User: The target is a YCII-related domain-containing protein from Actinomycetota.

Target sequence: MPTYLVTYHGNGAPPATPEAQQQAMEAFGAWVASVGDAMVDPGAPLAASKSVSSSGSSDGPTSGRIAGYTLLRAADLDAAVQLVNNHPFISRGGTLQVSEAISIGA

Starting minibinder: SDDEEDERIIEFYPKLLEYVLKYLFRGKLEPEELEKLIKYYKEKFRRKLEEGAKENPSDIRELAKKVFLELKKEIREEN

Predicted complex (target, then binder):
């Protein structure tokens, strides 16, 4: 069963207060529970980025910032999308991108 | 540093496990029973993490993830 990289984008603004942080963590935990055995890695929020190319490195991403990641397993891309349709990050105004991690040799 | 990352992992996964338990047992257990179950699984996570970390201390994040997923599966299958 393929693994899918879920990347967090847009204005899912970080919770501003300890109470909002707890509510966000609670909602995330509920989502993690709801997806059952499809959870491969709850992931992590991502801090500041640098971009590295043949011309050196620079601060920030080359395109839109990735605020976090999660790994899921699902039968196909549509199934993976269904698992994230109710993700709390979306309710807070964020966007999730779902991409298959192609297995090259386990 | 590695010590700071370990502390974040040691705090993050037990808290996530707590919220998984609260969701799965909402309206199904009395508050005291749910708190006992949360305490039991948080302690079990810490023991398994400590035991595994002695054998492979440089991979603490992967071990914590594995233990979390193992316990999450155990919780669902027991209920």
């Amino acid at each position: 069963m393929p693994t899918y990289l879920v990347t967090y984008h847009g204005n899912g603004a970080p919770p501003a207060t300890p109470e909002a942080q707890q509510q966000a963590m609670e909602a995330f935990g509920a989502w993690v529970a709801s997806v059952g055995d499809a959870m491969v890695d709850p992931g992590a929020p991502l801090a500041a980025s640098k971009s590295v190319s043949s011309s050196g490195s620079s601060d920030g991403p080359t395109s839109g910032r990735i605020a976090g990641y999660t790994l899921l397993r699902a039968a196909d891309l549509d199934a993976a999308v269904q698992l994230v349709n109710n993700h709390p990050f979306i309710s807070r105004g964020g966007t999730l991108q779902v991409s298959e991690a192609i297995s090259i040799g386990a | 540093s590695d010590d700071e990352e370990d502390e974040r992992i040691i705090e993050f996964y037990p808290k996530l496990l707590e919220y998984v338990l609260k969701y799965l047992f909402r309206g199904k257990l009395e508050p005291e029973e749910l708190e006992k179950l949360i305490k039991y699984y948080k302690e079990k996570f810490r023991r398994k993490l400590e035991e595994g970390a002695k054998e492979n201390p440089s991979d603490i994040r992967e071990l914590a993830k594995k233990v979390f997923l193992e316990l999450k599966k155990e919780i669902r299958e027991e209920n």

Expert: All structures and effects on binding discussed here are computed with a model rather than measured.

User: The binder's Lys15 grazes target Met25, Leu69 touches target Met39, Lys72 hydrogen-bonds to the target backbone at Val32 and Gly36, and Arg76 pairs with target Asp37. What does Lys15Val+Leu69Phe+Lys72Ile+Arg76Ala do?

Expert: Predicted affinity decreases sharply. Val15 meets target Met25 and Phe69 covers target Met39, Val40 and Pro42, but Ile72 and Ala76 make no lasting contact. The added packing probably cannot repay the lost polar bonds. The starting design remains the template, the best design so far and the basis for each mutant.

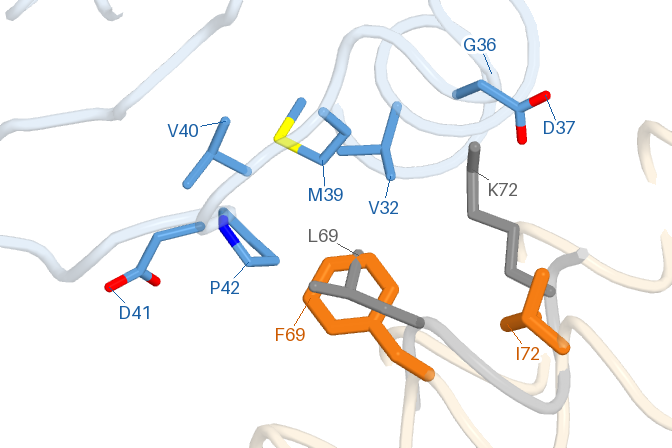
Leu69Phe and Lys72Ile near target Val32, Gly36 and Met39, with old side chains gray, new ones orange and target residues blue. Dashes in these pictures mark polar contacts in a single prediction; the text counts only contacts that most of the models share.

User: What about Phe12Arg, replacing a ring that rests on target Met25?

Expert: It is expected to reduce affinity. Arg12 hydrogen-bonds to the backbone of target Gly43 but leaves Met25, apparently a poor trade in this template.

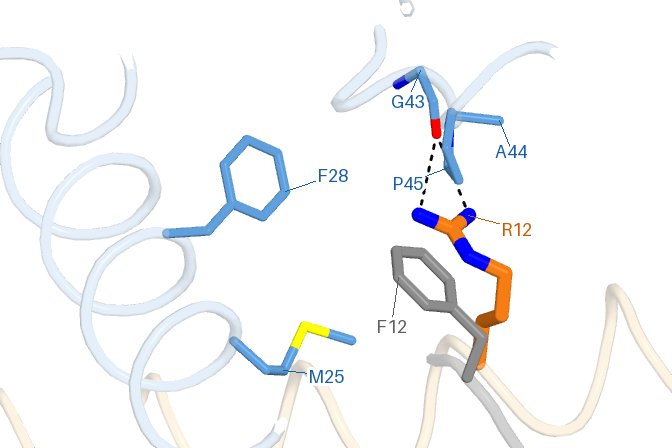
Phe12Arg beside target Met25 and Gly43.

User: Lys15 skims target Met25, binder Glu18 has no steady partner, and Leu24 touches target Ala33. How does Lys15Ile+Glu18Ala+Leu24Phe fare?

Expert: This mutant is much less likely to bind, by the model. Ile15 still only skims target Met25 and Phe24 keeps target Ala33, so the contacts don't explain the drop.

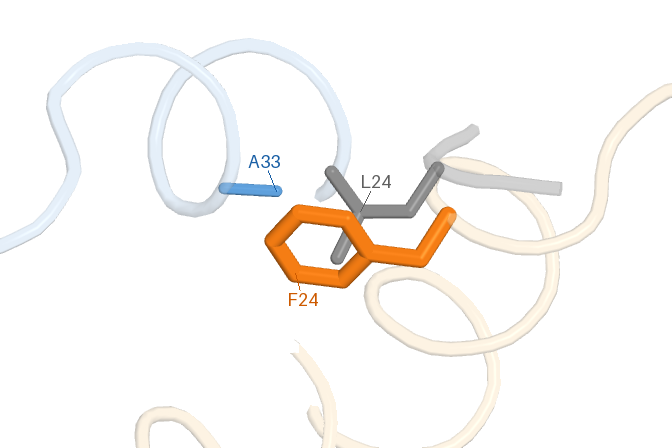
Leu24Phe beside target Ala33.

User: And Phe12Tyr+Tyr19Thr+Leu24Ile+Arg76Tyr? Tyr19 hydrogen-bonds to target Gln22 and lies against Met25 and Glu26, while the others contact target Met25, Ala33 and Asp37, respectively.

Expert: The combination is predicted to destabilize the complex greatly. Tyr12 retains target Met25, Thr19 meets target Glu26 and Gly29, and Tyr76 bonds to the backbone of target Ala33. However, Ile24 loses contact, and the bonds to target Gln22 and Asp37 disappear. Any of these losses could contribute.

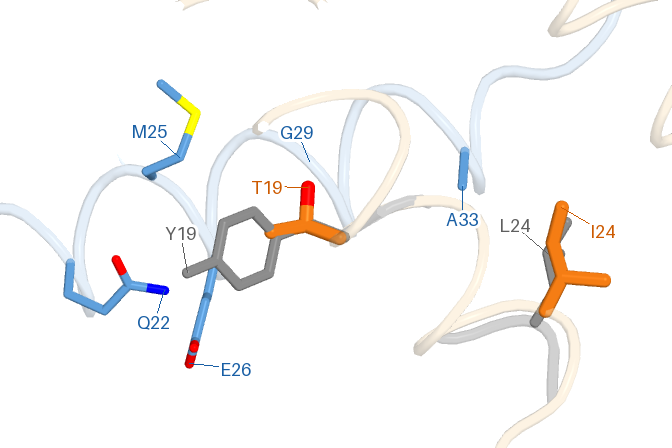
Tyr19Thr and Leu24Ile along target Gln22, Glu26, Gly29 and Ala33.

User: What happens with Lys15Ile+Glu18Ala+Tyr19Gly? Of these, only the tyrosine is well engaged, with target Gln22, Met25 and Glu26.

Expert: Predicted affinity increases, and this becomes the template. Ile15 now packs against target Gln22, Met25 and Glu26, and Ala18 against Glu26. Binder Leu16 gains target Gly29, and binder Lys22 forms a salt bridge with target Glu26. Gly19 itself hardly touches anything. Removing the bulky ring may let the helices settle closer, though no mutant isolates that change.

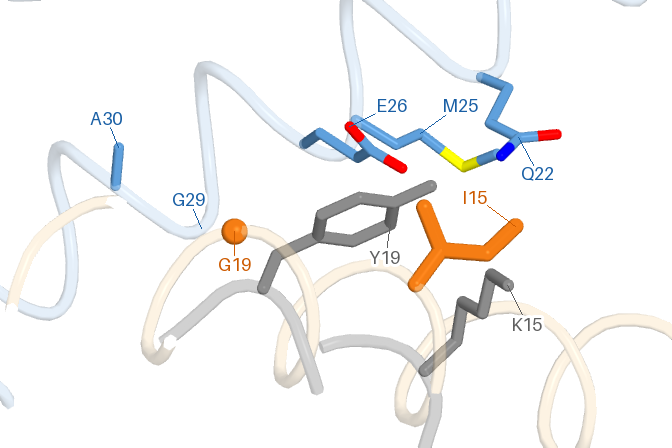
Tyr19Gly and Lys15Ile facing target Gln22, Met25, Glu26 and Gly29.

User: Binder Ile15, Ala18 and Lys22 now all contact target Glu26. What does Ile15Lys+Ala18Glu+Lys22Arg do?

Expert: It is expected to reduce affinity substantially. Arg22 preserves the salt bridge, but Lys15 reaches only target Met25, and Glu18 puts a negative charge near target Glu26. Repulsion and reduced packing are plausible causes.

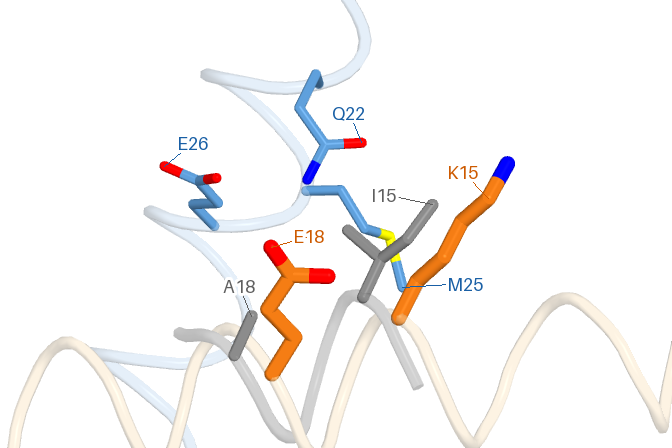
Ile15Lys and Ala18Glu near target Gln22, Met25 and Glu26.

User: Leu24 now only brushes target Ala33. What about Leu24Phe alone?

Expert: It is predicted to stabilize the complex and joins the template. The larger ring packs against target Ala33, probably filling a gap. The same mutation belonged to an unfavorable combination when binder Tyr19 was present, so its value may depend on its surroundings.

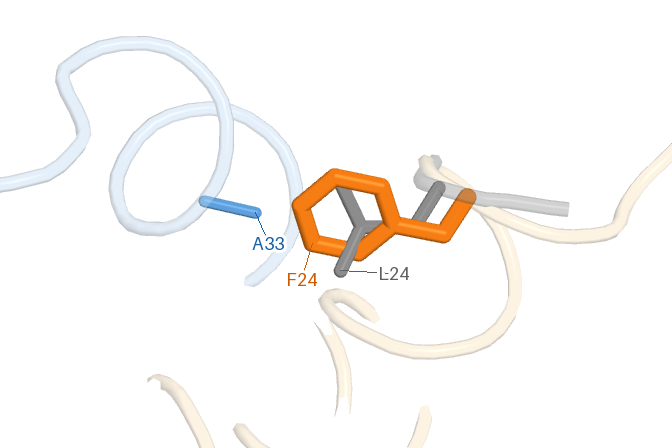
Leu24Phe opposite target Ala33.

User: Consider Leu16Met+Gly19Ser+Tyr23His+Lys72Arg. Leu16 contacts target Phe28, Gly29 and Pro42, and Gly19 lies near target Gly29. Tyr23 covers target Ala30, Ala33 and Ser34, while Lys72 holds target Val32, Gly36 and Met39.

Expert: By the model, binding becomes far less likely. The binder cannot be placed reliably, so there are no new contacts to interpret. Disturbing both contact helices at once may be too much.

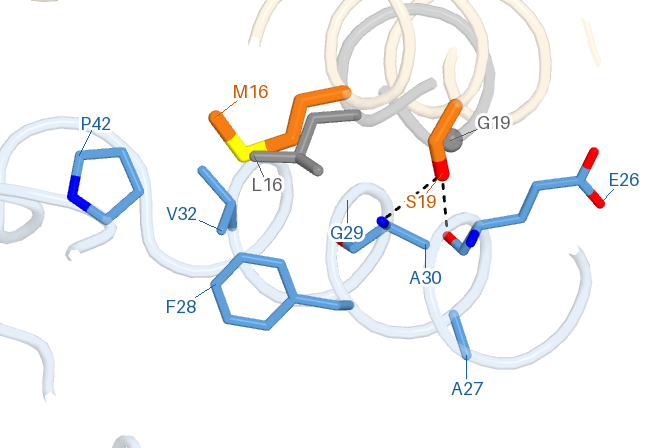
Leu16Met and Gly19Ser with target Phe28, Gly29 and Pro42.

User: How about Ile15Met+Val20Thr+Leu69Tyr? Ile15 touches target Met25 and Glu26, Val20 touches target Ala33, and Leu69 grazes target Met39 and Val40.

Expert: Predicted affinity falls steeply. Tyr69 hydrogen-bonds to the target backbone from Met39 to Asp41, yet Met15 keeps only target Met25. Binder Phe24, Phe68 and Lys72 lose target Ala33, Pro42 and Met39, respectively, and the more polar Thr20 sits on Ala33. The new bonds seem to come at the expense of packing.

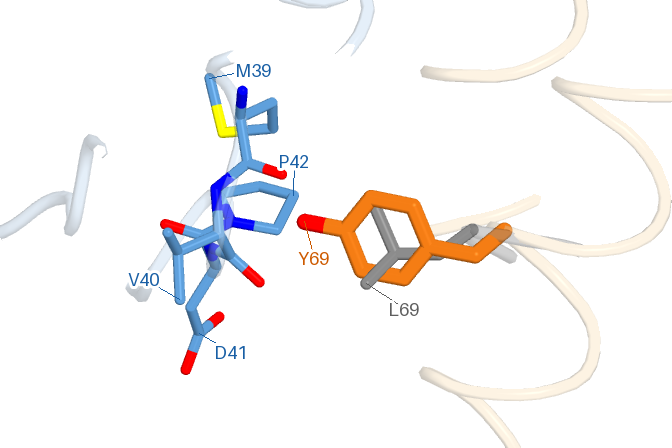
Leu69Tyr beside target Met39, Val40, Asp41 and Pro42.

User: Lys65 forms a salt bridge with target Asp41. What follows from Lys65Val?

Expert: A large destabilization of the complex is predicted. The binder adopts a different pose, with Val65 against target Pro45, Leu46 and Ala47. This suggests that the long, positive side chain helps position it.

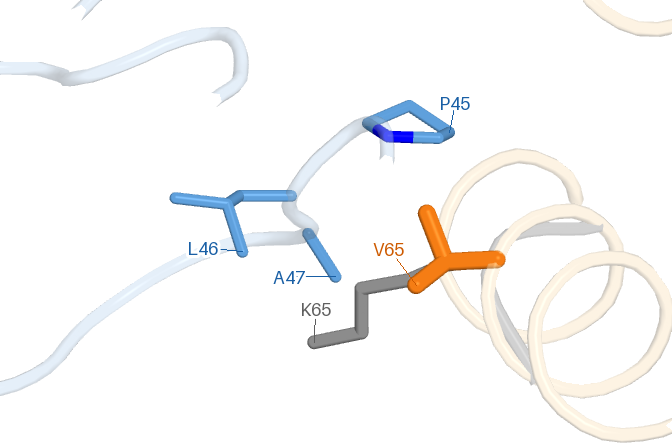
Lys65Val near target Pro45, Leu46 and Ala47, with the old binder overlaid on the new pose.

User: And Asp3Glu+Lys65Arg+Glu70Arg? Only Lys65 has a steady partner, target Asp41.

Expert: Predicted affinity is essentially unchanged, so the template stays. Arg65 keeps the salt bridge, bonds to the backbone of target Val40 and touches Pro42, while the other two remain out of contact. Arginine looks like an acceptable substitute here.

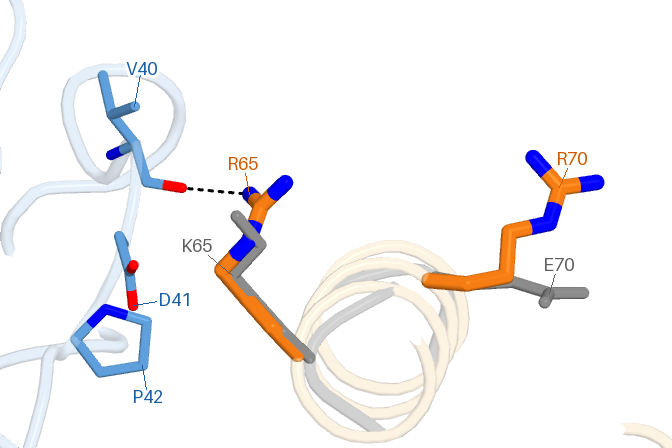
Lys65Arg and Glu70Arg with target Val40, Asp41 and Pro42.

User: What of Ile15Arg+Phe24Trp+Lys65Ile? Ile15 lies on target Met25 and Glu26, Phe24 on target Ala33, and Lys65 pairs with target Asp41.

Expert: These mutations are expected to reduce affinity markedly. Arg15 contacts only target Met25, Trp24 stays on target Ala33, and Ile65 touches target Asp41 without pairing with its charge. Binder Arg61 takes over that salt bridge, apparently without making up for the changes.

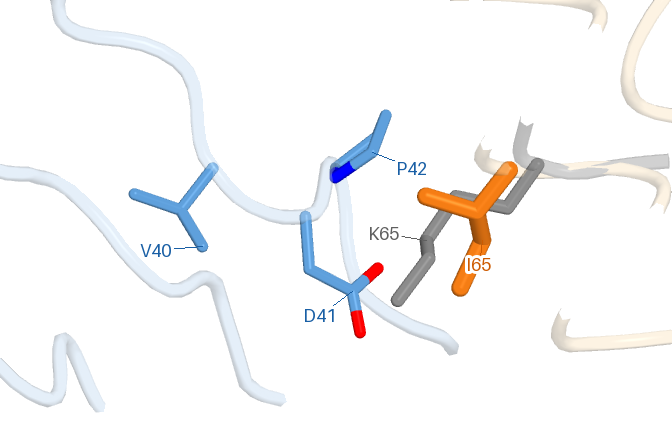
Lys65Ile next to target Val40, Asp41 and Pro42.

User: Binder Leu16, Val20 and Tyr23 line the target helix between Phe28 and Ser34, and Lys65 holds target Asp41. What does Leu16Ala+Val20Ala+Tyr23Asn+Lys65Asn give?

Expert: The model finds this mutant far less likely to bind and offers no dependable pose. Shrinking the nonpolar face while removing a salt bridge probably leaves too little to hold it.

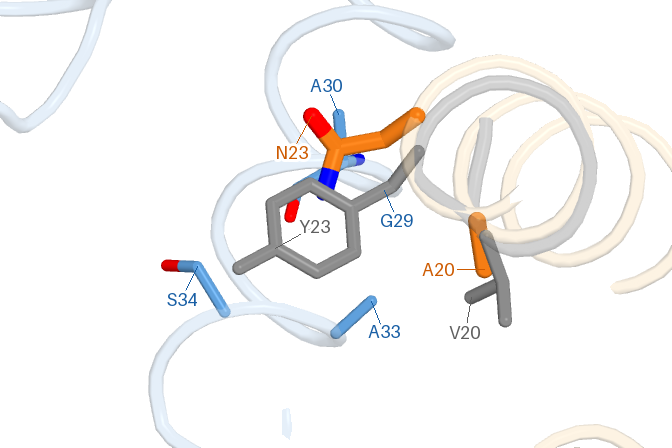
Tyr23Asn and Val20Ala near target Ala30, Ala33 and Ser34, with the mutant overlaid on the template's pose.

User: What if Lys65Tyr replaces the lysine paired with target Asp41?

Expert: Predicted affinity decreases greatly. Tyr65 bonds to the backbone of target Val40 and touches Asp41 and Pro42, much as arginine does, but it has no charge. Binder Lys72 also loses target Val32, Gly36 and Met39. Both differences may matter.

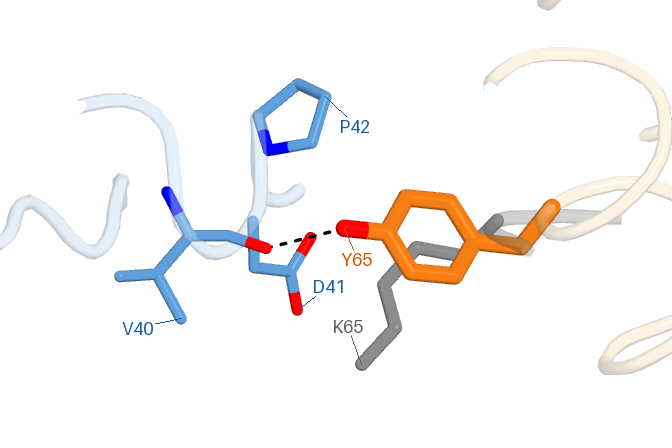
Lys65Tyr beside target Val40, Asp41 and Pro42.

User: Leu16 sits among target Phe28, Gly29 and Pro42. How does Leu16Tyr do?

Expert: It is predicted to destabilize the complex severely. The pose changes, with Tyr16 extending along the target loop from Pro42 to Pro45 and bonding to the backbone of target Tyr69. The ring is probably too large for the space leucine occupies.

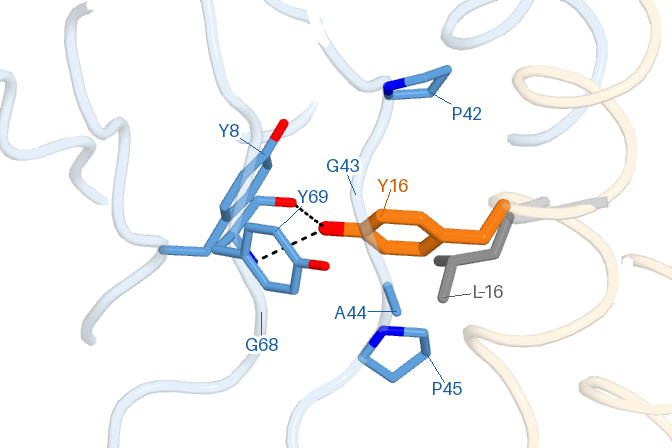
Leu16Tyr near target Pro42, Pro45 and Tyr69, with the old binder overlaid on the new pose.

User: And Glu11Gln+Phe12Arg+Lys44Arg+Lys65Arg? Phe12 touches target Met25, Lys65 pairs with target Asp41, and the other two have no steady contact.

Expert: This set is expected to enhance affinity, and all four mutations enter the template. Arg12 again bonds to the backbone of target Gly43, but now also packs against Met25 and Pro45. Arg65 bonds to the backbone of target Val40 and touches Asp41 and Pro42, without the salt bridge. Gln11 and Arg44 stay out of contact. The fuller packing may explain why Arg12 is accommodated here despite its cost in the starting design, but no single mutation can take the credit.

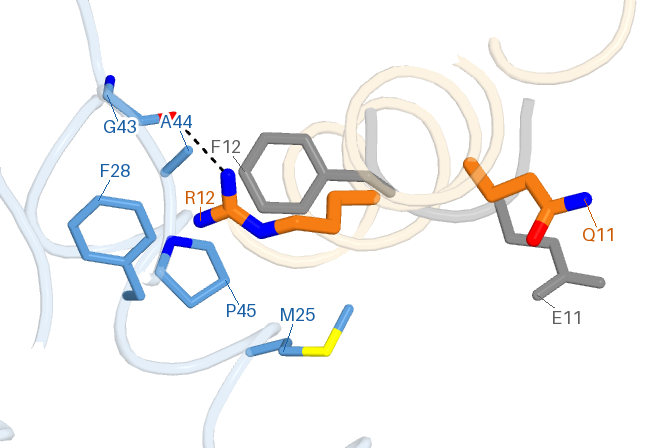
Phe12Arg and Glu11Gln with target Met25, Gly43 and Pro45.

User: Tyr23 spans target Ala30, Ala33 and Ser34. What does Tyr23Ile do?

Expert: A large decrease in affinity is predicted. Ile23 reaches only target Ala30, and binder Lys72 loses target Met39. A broad ring probably covers these small residues better than a branched side chain can.

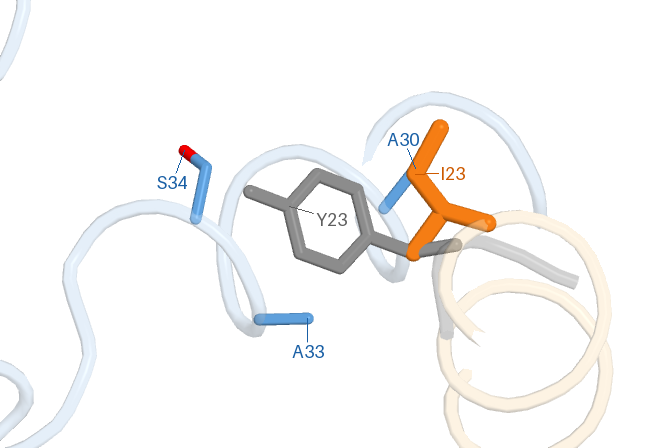
Tyr23Ile facing target Ala30, Ala33 and Ser34.

User: What about Tyr23Lys+Lys72Met+Arg76Lys? Tyr23 covers that same patch, Lys72 holds target Val32, Gly36 and Met39, and Arg76 pairs with target Asp37.

Expert: The mutant is less likely to bind, by the model. Lys23 keeps target Ala30 and Ala33 but loses Ser34. Met72 touches target Val32 and Gly36 without a hydrogen bond, and Lys76 makes no salt bridge. The lost polar links may contribute, though their effects aren't separated.

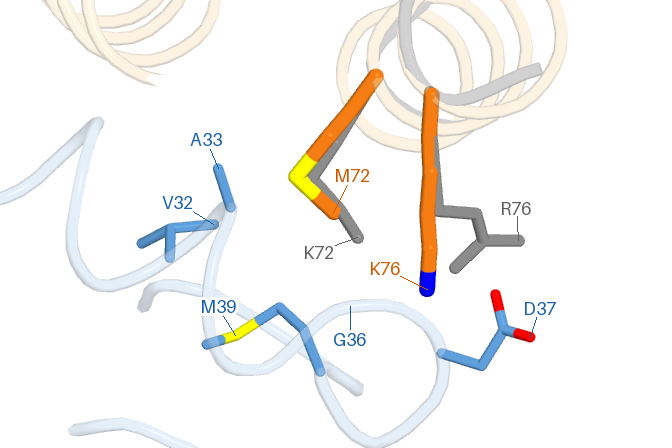
Lys72Met and Arg76Lys near target Val32, Gly36 and Asp37.

User: Which design comes out best overall?

Expert: It is the template carrying Glu11Gln+Phe12Arg+Lys15Ile+Glu18Ala+Tyr19Gly+Leu24Phe+Lys44Arg+Lys65Arg. Its predicted affinity is far above that of the starting design, and its interface is modelled with confidence.

Final sequence: SDDEEDERIIQRYPILLAGVLKYFFRGKLEPEELEKLIKYYKERFRRKLEEGAKENPSDIRELARKVFLELKKEIREEN

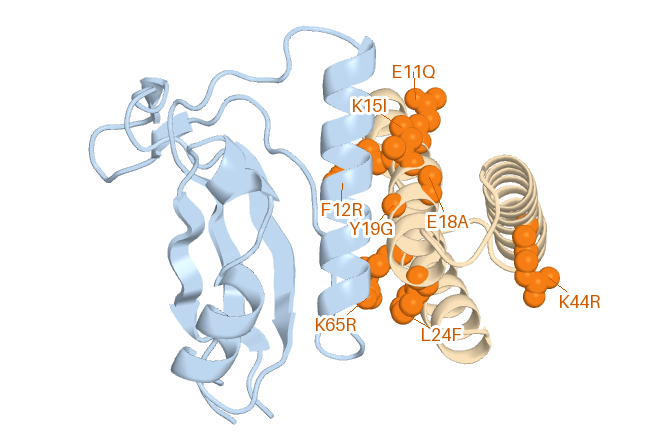
The whole final complex, with the target pale blue, the binder pale orange and side chains that differ from the start as orange spheres.

User: What does this target want from a binder?

Expert: The predictions favor a close, largely nonpolar fit along the target helix from Met25 to Ser34. On the binder's first helix, Ile15, Leu16 and Val20 supply aliphatic packing, small residues at 18 and 19 appear to make room, and the rings of Tyr23 and Phe24 cover the patch around target Ala33. Binder Lys22 complements target Glu26.

Along the target loop from Gly36 to Pro45, they favor long, positive side chains. Binder Arg12, Arg65 and Lys72 hydrogen-bond to the backbone, and Arg76 pairs with target Asp37. Nearby, binder Phe68 packs against target Val32 and Pro42. Arg12 is favored only in a combination where it also keeps target Met25.

The predictions argue against tyrosine at binder position 16, isoleucine at 23 and uncharged residues at 65. Less directly, combined mutations warn against an acid at 18 close to target Glu26, and against losing the polar links at binder positions 72 and 76. A new hydrogen bond seldom improves predicted affinity here when existing contacts are given up for it.